# Substitutions in a minibinder against a Deinococcus prolyl oligopeptidase family protein

Target sequence: MNKARLGMWGHSMGGHITLRAMVVSPDIKAGVVWAGVVGPYDLLFKALPQWGRGDPNDPRARLLATLGRPERNPAAYRAISPNAYLADLRGRPLQLHHATGDTHVPYSLSQSLASSLKAAGQPVTFYTYAGDNHDLSRNLKAALDRSIAFFKTHL

Starting binder sequence: MRFRRERRRELLDLVRRAAGDLFPDSDLDIIAEFVLDGLRILAFRIKDDPFYSRFMIVERLDEDDEEER

A model of the two together, with the target as the first chain:
């Protein structure tokens, strides 16, 4: 039996961690991302302008303190972004979920990731929830059922 | 649950390697472990960031695995 059959499931910033973990570790065989913060870091700071400000314990504030602003050091930010390494998924699939009404994390980040995965030949399924919110509150059962079924198929 | 302790450390190390430049070890906590529909789930939070503390490692159970939940 393959006891190393692992997946990851992340919401919001947890979706970023999920994508990154899959890129850096072949032990993560499949991933589900809900409303993910899944753009390259230079785009994330533009899309989420309050990130990395005000709270010195915020991980994004620590990143800014270490690497400076993304517009002044774009190569470093791209080099640490999992989006630059989608070929390292090596056919391990992702299932993305995002609501078009999400006011916390732009739906366009998941759209862009899905497009990049398709262009890189990587398996991806992308579920859109029209008018729903960041927590998928109106579609929670469907999102949960799809997520569980995905792991039962791919793990 | 005892035989899962080394597995816990292994999974946490995997997450920390993936997140290391962004989330120092002290920011990542295991907050729950449970089984849902034959999937063992290890849930993590990012300390001091309750809006972003939801991610899980998922392990598919098989007939040889023992469950403690």
């Amino acid at each position: 039996m393959n006891k190393a059959r692992l997946g990851m499931w992340g919401h919001s910033m947890g979706g970023h961690i999920t994508l990154r973990a899959m890129v850096v570790s072949p032990d993560i065989k499949a991933g589900v991302v809900w409303a993910g913060v899944v753009g390259p870091y230079d785009l994330l700071f533009k899309a989420l302008p309050q990130w990395g400000r005000g709270d010195p314990n915020d991980p994004r504030a620590r990143l800014l303190a270490t690497l400076g602003r993304p517009e002044r050091n774009p190569a470093a930010y791209r080099a640490i972004s999992p989006n630059a390494y989608l070929a390292d998924l090596r056919g391990r699939p992702l299932q993305l979920h995002h609501a078009t009404g999400d006011t916390h994390v732009p739906y366009s980040l998941s759209q862009s990731l899905a497009s990049s995965l398709k262009a890189a030949g990587q398996p991806v399924t992308f579920y859109t929830y029209a008018g729903d919110n960041h927590d998928l509150s109106r579609n929670l059962k469907a999102a949960l059922d799809r997520s569980i079924a995905f792991f039962k198929t791919h793990l | 649950m005892r035989f899962r302790r080394e597995r816990r450390r292994e999974l946490l190390d995997l997450v920390r390697r993936a997140a290391g430049d962004l989330f120092p070890d002290s920011d990542l906590d295991i907050i729950a472990e449970f089984v849902l529909d034959g999937l063992r789930i290890l849930a993590f939070r990012i300390k001091d960031d309750p809006f972003y503390s939801r991610f899980m490692i998922v392990e598919r159970l098989d007939e040889d695995d023992e469950e403690e939940r």

All structures and binding effects described here are predicted by computation, and none is an experimental measurement.

## Step 1: p.Ile57Val

Binder Ile57, in strand 3, only grazes target Leu6, Gly7 and Met8. Shortening it to valine is predicted to be neutral. Val57 makes the same light contacts, so the missing methyl group probably contributes little. The starting design remains the baseline.

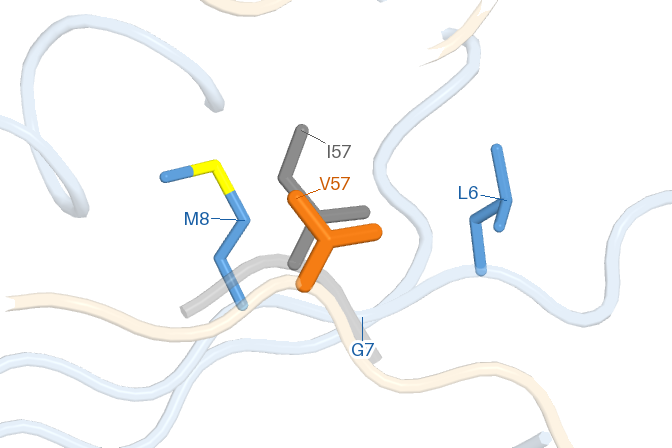
p.Ile57Val beside target Leu6, Gly7 and Met8, with the old side chain gray, the new one orange and target residues blue. The close-ups each come from a single predicted structure, whose polar contacts are dashed; the discussion ignores those that don't recur across predictions.

## Step 2: p.Asp48Tyr and p.Asp49Tyr

In a binder loop, Asp48 has no lasting target contact, while Asp49 forms a salt bridge with target Arg60. With both changed to tyrosine, predicted affinity is essentially unchanged, and the baseline stays. Tyr48 brushes target Asp58 and Pro59, and Tyr49 rests on target Met13 and hydrogen-bonds to Trp51. These gains may just offset the lost salt bridge.

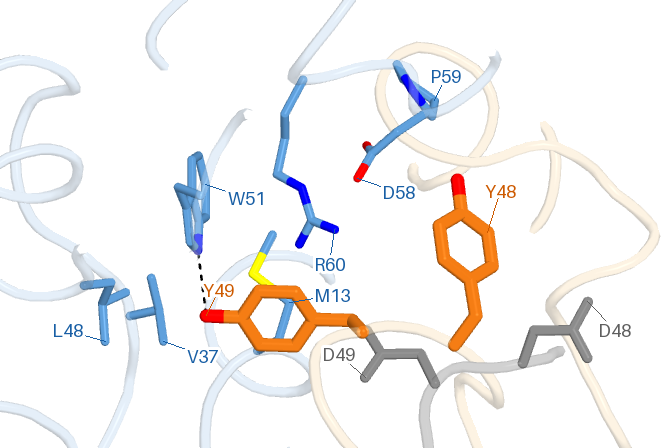
p.Asp48Tyr and p.Asp49Tyr with target Met13, Trp51, Asp58, Pro59 and Arg60.

## Step 3: p.Val15Met and p.Arg54Leu

Binder Val15, in helix 1, makes no consistent contact, and loop residue Arg54 shares a backbone hydrogen bond with target His11. The pair leaves the modelled interface no better or worse and is not kept. Met15 reaches target Met8 to no evident benefit. Leu54 preserves the His11 bond, which needs no arginine side chain.

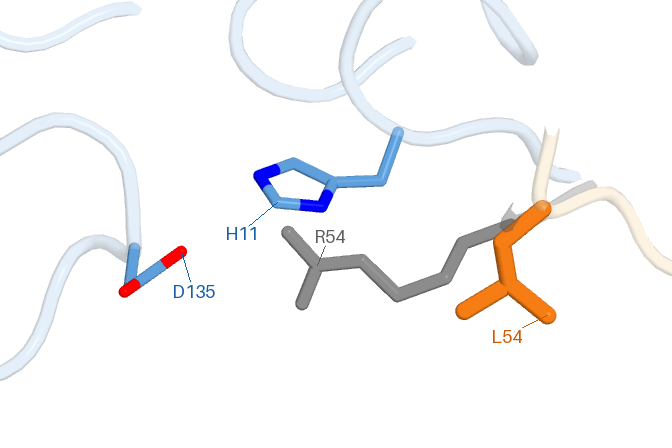
p.Arg54Leu with target His11 and Asp135.

## Step 4: p.Leu22Asn and p.Asp49Gln

In the binder's loops, Leu22 lies against target His16 and Tyr41, and Asp49 pairs with target Arg60. These substitutions are predicted to weaken binding and are dropped. Asn22 hydrogen-bonds to Tyr41, while Gln49 hardly reaches Arg60. One polar bond probably cannot replace both hydrophobic packing and a salt bridge.

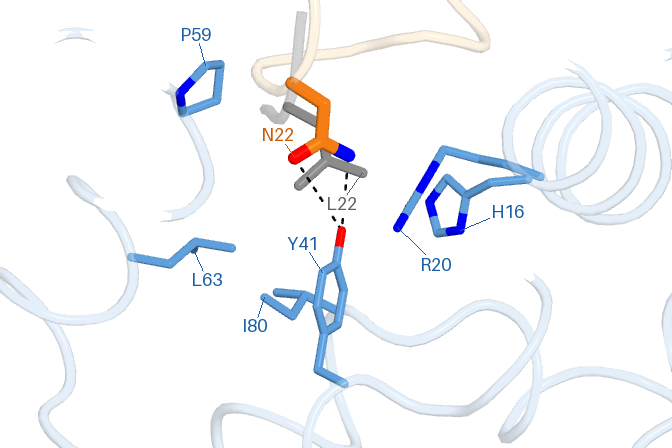
p.Leu22Asn with target His16, Arg20 and Tyr41.

## Step 5: p.Ala18Asp and p.Asp64Ala

Binder Ala18, in helix 1, sits against target Ala21 and makes a backbone hydrogen bond to Arg20. Binder Asp64 has no steady partner. The modelled interface deteriorates, so the baseline stands. Asp18 touches target Val24 in place of both earlier partners, and Ala64 remains uninvolved. A carboxylate plausibly fits poorly where a methyl group sat, though neither substitution is tested alone.

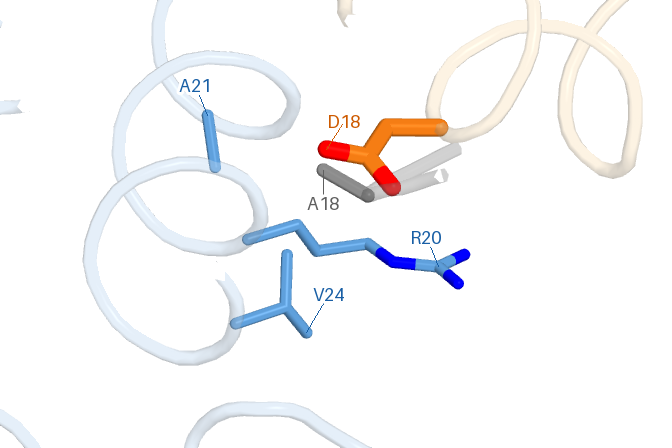
p.Ala18Asp with target Arg20, Ala21 and Val24.

## Step 6: p.Glu59Lys

Binder Glu59, in strand 3, leans on target Leu6. Reversing its charge is predicted to be beneficial, and this design becomes the baseline. Lys59 contacts target Ala4 instead. Elsewhere, binder Asp21 gains a backbone hydrogen bond to target Arg62 and binder Leu36 meets target Trp9, while some packing against target Leu6 and Gly7 disappears. The lysine forms no salt bridge with the target, and the contacts offer no clear explanation.

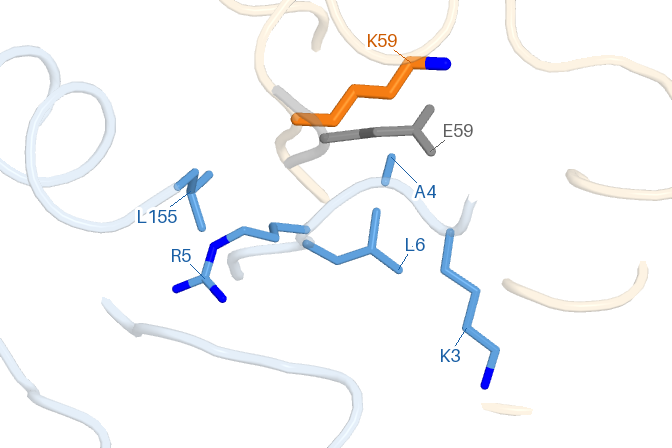
p.Glu59Lys with target Lys3, Ala4, Arg5 and Leu6.

## Step 7: p.Asp49Tyr and p.Glu63Asp

In the new baseline, binder Asp49 just skims target Met13, and binder Glu63, in the tail, touches target Ala4. Predicted affinity is higher, and both substitutions are carried forward.

Tyr49 lies against target Met13 and Pro59 and hydrogen-bonds to Trp51. Asp63 keeps Ala4 and adds a hydrogen bond to the backbone of target Arg5, while binder Asp65 and Glu66 bond to the backbone at target Ala4 and Asn2. Unlike in step 2, the tyrosine has no salt bridge to displace, which may matter, but the better-anchored tail could equally be responsible.

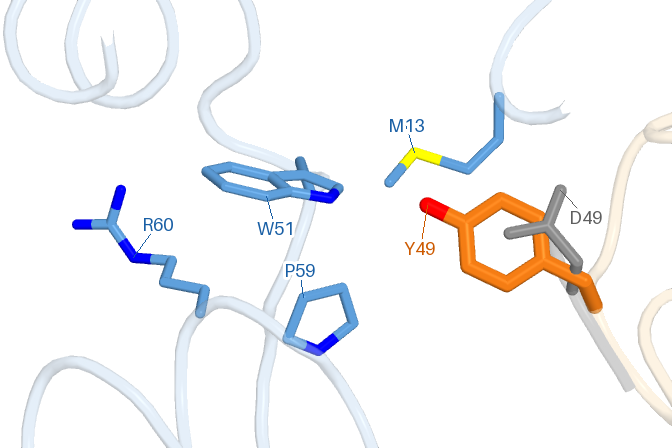
p.Asp49Tyr with target Met13, Trp51, Pro59 and Arg60.

## Step 8: p.Leu39His

Binder Leu39, in strand 2, nestles against target Ile148 and Phe151. Histidine here is predicted to be strongly deleterious and is discarded. His39 still meets Phe151 but trades Ile148 for Lys152. A flat, polar ring is probably a poor replacement for leucine on this hydrophobic helix face.

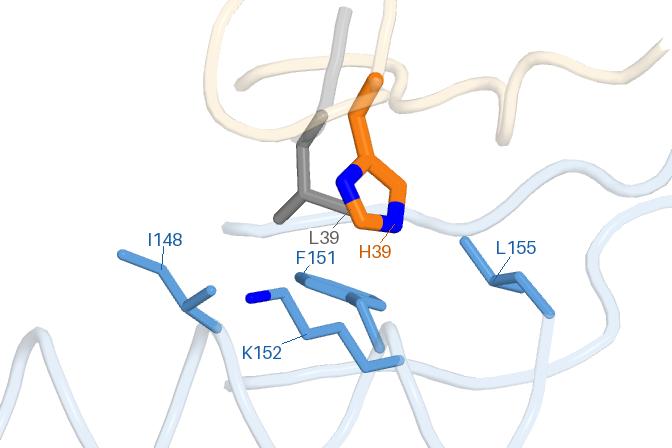
p.Leu39His with target Ile148, Phe151 and Lys152.

## Step 9: p.Pro24Met

Binder Pro24, in the loop after helix 1, rests against target Arg62. Methionine is expected to hurt, so proline stays. Met24 makes only glancing contact with Arg62, and losing the proline ring may also loosen the loop.

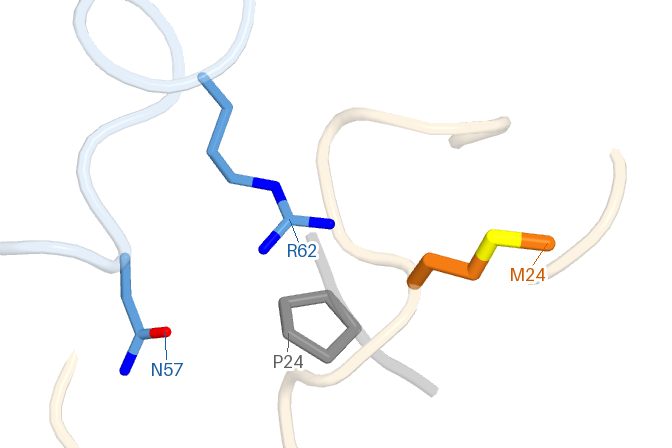
p.Pro24Met with target Asn57 and Arg62.

## Step 10: p.Ala18Tyr and p.Gly20Ala

In binder helix 1, Ala18 engages target Arg20 and Ala21, while Gly20 has no stable contact. Predicted affinity is much lower, and the pair is rejected. Tyr18 spreads over target Met8, Ala21, Val24 and Ser25, hydrogen-bonding to the last, but loses the backbone bond to Arg20. Ala20 finds no partner. Despite its extra contacts, the bulky ring may push the helix out of position.

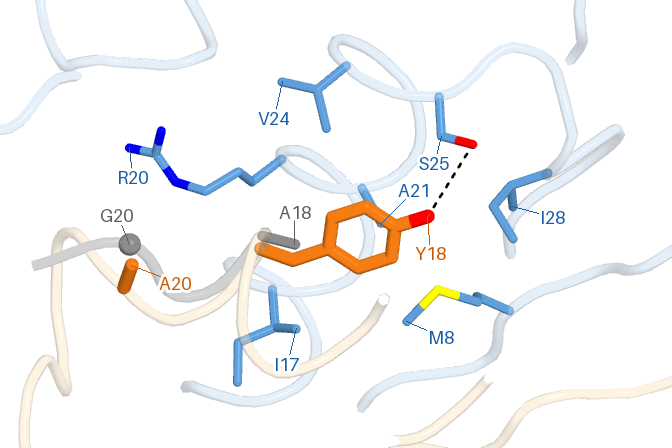
p.Ala18Tyr and p.Gly20Ala with target Met8, Arg20, Ala21, Val24 and Ser25.

## Step 11: p.Ile46Asp and p.Arg60Met

Binder Ile46, in strand 2, covers target Met13 and Ile17. Binder Arg60, in strand 3, hydrogen-bonds to the backbone of target Lys152 and touches Leu155. The modelled interface deteriorates sharply, and neither substitution is kept. Asp46 loses steady contact, while Met60 lies against Lys152 and Leu155 without the hydrogen bond. Either loss could account for the result.

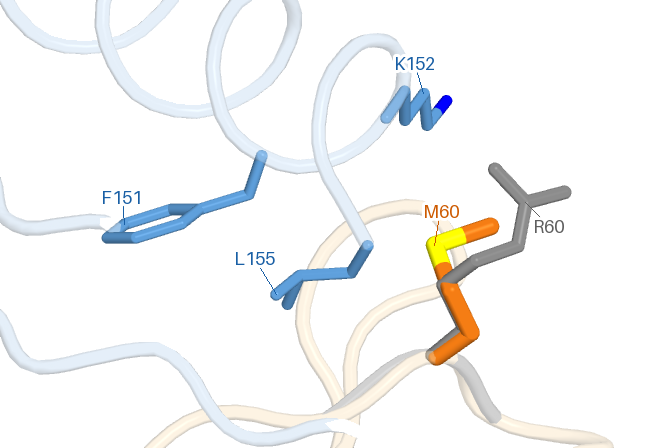
p.Arg60Met with target Phe151, Lys152 and Leu155.

## Step 12: p.Gly20Ala and p.Met56Phe

Binder Gly20 has no regular partner, and binder Met56, in strand 3, meets target Trp9 through both packing and a backbone hydrogen bond. Together the substitutions are predicted to strengthen binding, and they enter the baseline.

Phe56 keeps both Trp9 interactions, and Ala20 lightly touches target Arg62. Nearby, binder Ala19 gains target Ile17, and binder Asp21 hydrogen-bonds to target His16. An aromatic ring may suit the tryptophan, and alanine may steady the helix, but their effects cannot be separated. The result also points to Tyr18 as the likelier problem in step 10.

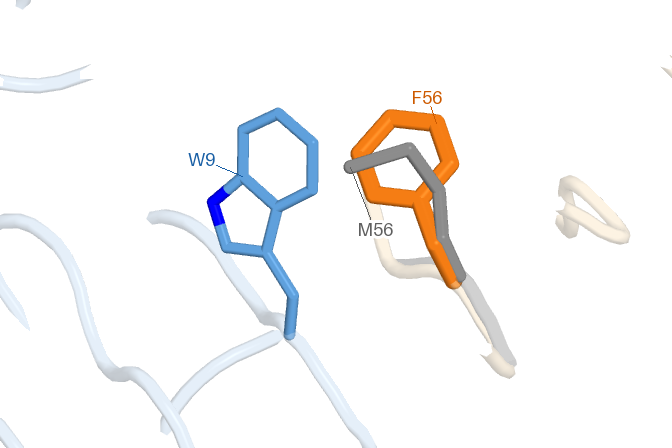
p.Met56Phe with target Trp9.

## Step 13: p.Ala19Pro and p.Asp37Glu

Binder Ala19, in helix 1, touches target Ile17. Binder loop residue Asp37 contacts target Ile148 and holds Lys152 through a salt bridge and a backbone hydrogen bond. The pair is expected to hurt considerably, so the baseline stays.

Pro19 shifts to target Arg20, and binder Asp21 loses its hydrogen bonds to target His16 and Tyr41. Glu37 gives up the salt bridge and approaches the like-charged target Asp145. Helix distortion by proline and charge repulsion are both plausible causes.

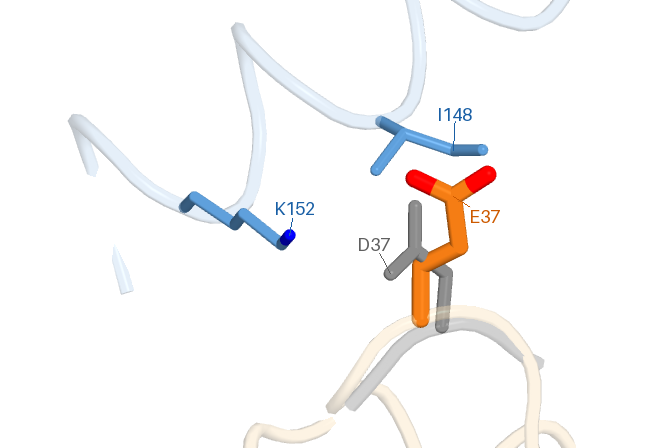
p.Asp37Glu with target Ile148 and Lys152.

## Step 14: p.Ala18Glu and p.Pro24Trp

Binder Ala18 fits against target Arg20 and Ala21, with its backbone bond to Arg20, and binder Pro24 touches target Arg62. These substitutions are predicted to weaken binding greatly and are set aside. Trp24 still meets Arg62, but Glu18 contacts only target Val24. All three larger residues at position 18 forfeit the Arg20 bond, suggesting limited room, although losing the proline may contribute here too.

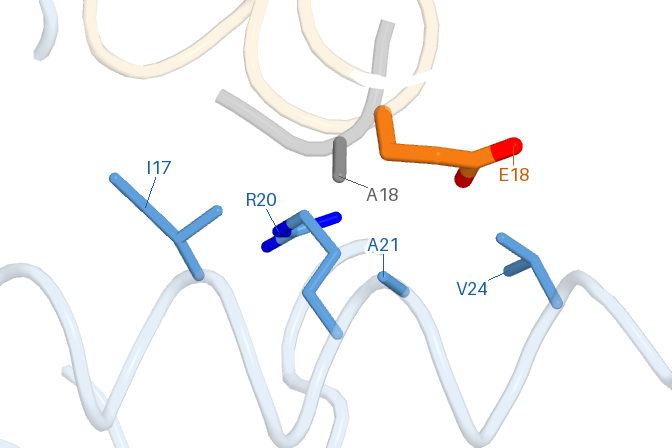
p.Ala18Glu with target Ile17, Arg20, Ala21 and Val24.

## Step 15: p.Val15Tyr and p.Arg60Asp

Binder Val15 grazes target Met8 and Ile17, while binder Arg60 bonds to the backbone of target Lys152 and rests on Leu155. Predicted affinity is far lower, leaving the baseline in place. Tyr15 presses against Ile17, and Asp60 scarcely reaches Leu155. Like methionine, aspartate cannot donate the arginine's hydrogen bond, though crowding by the tyrosine could also be at fault.

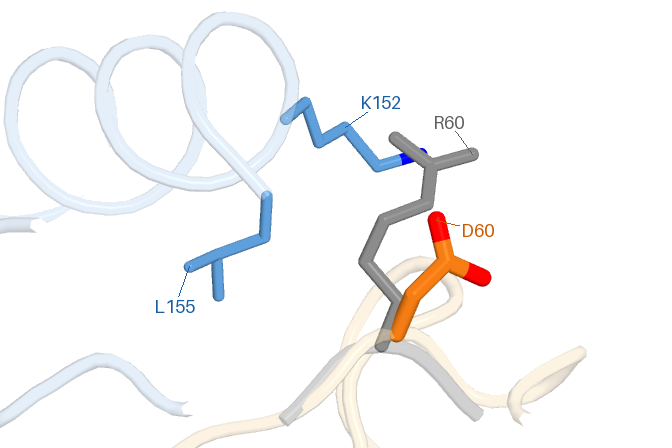
p.Arg60Asp with target Lys152 and Leu155.

## Step 16: p.Asp37Tyr and p.Phe55Ile

Binder Asp37 touches target Ile148 and makes its two polar links to Lys152. Binder Phe55, in strand 3, sits against target Met8, Gly14 and Ile17. The combination is predicted to be neutral and is not adopted. Ile55 reaches the same three residues, and Tyr37 keeps everything but the salt bridge. That bridge therefore seems dispensable, and its loss alone is unlikely to explain step 13.

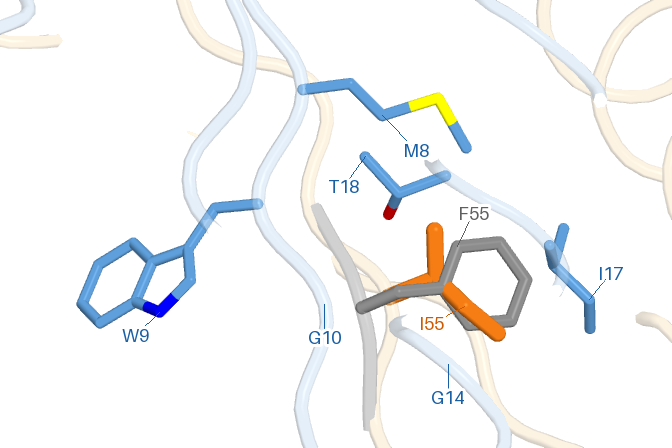
p.Phe55Ile with target Met8, Gly14 and Ile17.

## Step 17: p.Asp21Glu and p.Ile46Glu

Binder loop residue Asp21 hydrogen-bonds to target His16 and Tyr41 and forms a salt bridge with Arg20. Binder Ile46 covers target Met13 and Ile17. The modelled interface deteriorates, and both substitutions are dropped. Glu21 retains the salt bridge and reaches target Ile80 but loses both hydrogen bonds, perhaps because it is too long. Glu46, like aspartate before it, fails to hold the hydrophobic patch.

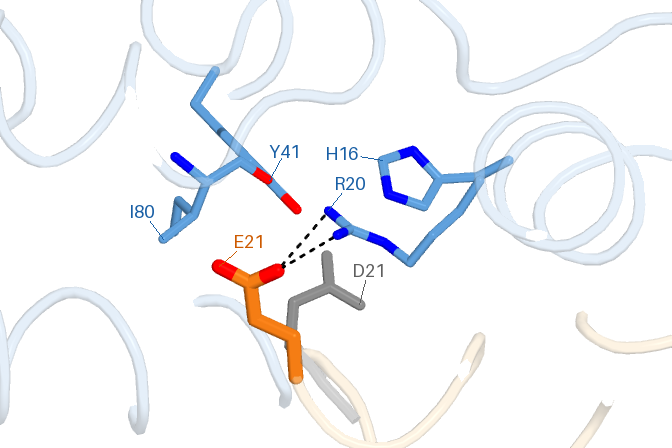
p.Asp21Glu with target His16, Arg20, Tyr41 and Ile80.

## Step 18: p.Leu39Ala and p.Val58Ala

Binder Leu39 contacts target Ile148 and Phe151. Binder Val58, in strand 3, also touches Phe151 and shares a backbone hydrogen bond with target Gly7. The double truncation is predicted to be highly deleterious and is not kept. Ala39 loses steady contact, and Ala58 retains only the backbone bond. Methyl groups are probably too small to cover this hydrophobic surface.

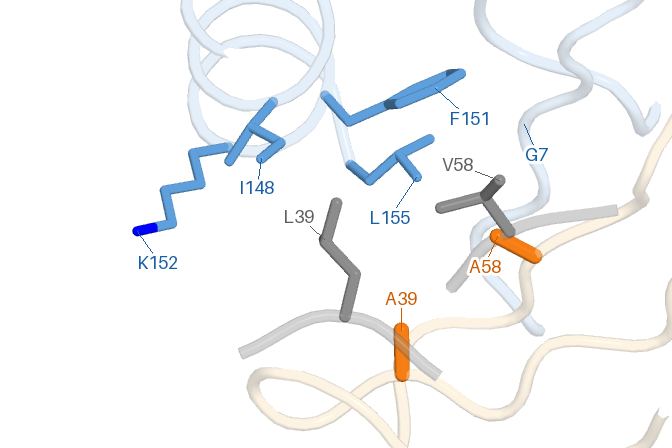
p.Leu39Ala and p.Val58Ala with target Gly7, Ile148 and Phe151.

## The resulting design

The best design is the baseline from step 12, carrying p.Gly20Ala, p.Asp49Tyr, p.Met56Phe, p.Glu59Lys and p.Glu63Asp. Its modelled interface is much improved over the start and is predicted with confidence.

Final binder sequence: MRFRRERRRELLDLVRRAAADLFPDSDLDIIAEFVLDGLRILAFRIKDYPFYSRFFIVKRLDDDDEEER

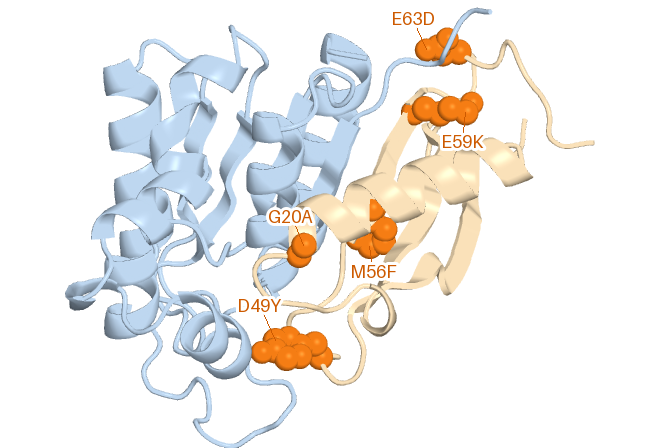
The whole final complex, with the target pale blue, the binder pale orange and side chains that differ from the start as orange spheres.

## What this target wants from a binder

The predictions favor a binder strand that pairs with the target's backbone, with binder positions 54, 56 and 58 bonding to target His11, Trp9 and Gly7. Hydrophobic side chains surround this pairing: binder Leu39 and Val58 at target Phe151, Ile46 at target Met13 and Ile17, and phenylalanine or isoleucine at 55. The preferred design also has aromatic residues at binder 49 and 56, Ala20, Lys59 and Asp63, although only Lys59 is shown to help on its own.

Around the end of binder helix 1, the models prefer small Ala18, short acidic Asp21 facing target His16, Arg20 and Tyr41, hydrophobic Leu22 and rigid Pro24. Binder Arg60 appears useful as a hydrogen-bond donor to the backbone of target Lys152, while binder positions 54 and 57 seem more tolerant.

The predictions disfavor polar or truncated side chains on the hydrophobic patches, larger residues at binder 18, proline at 19 and replacement of Pro24 or Arg60. Of these warnings, only those against His39 and Met24 rest on single substitutions, and the others are inferred from pairs.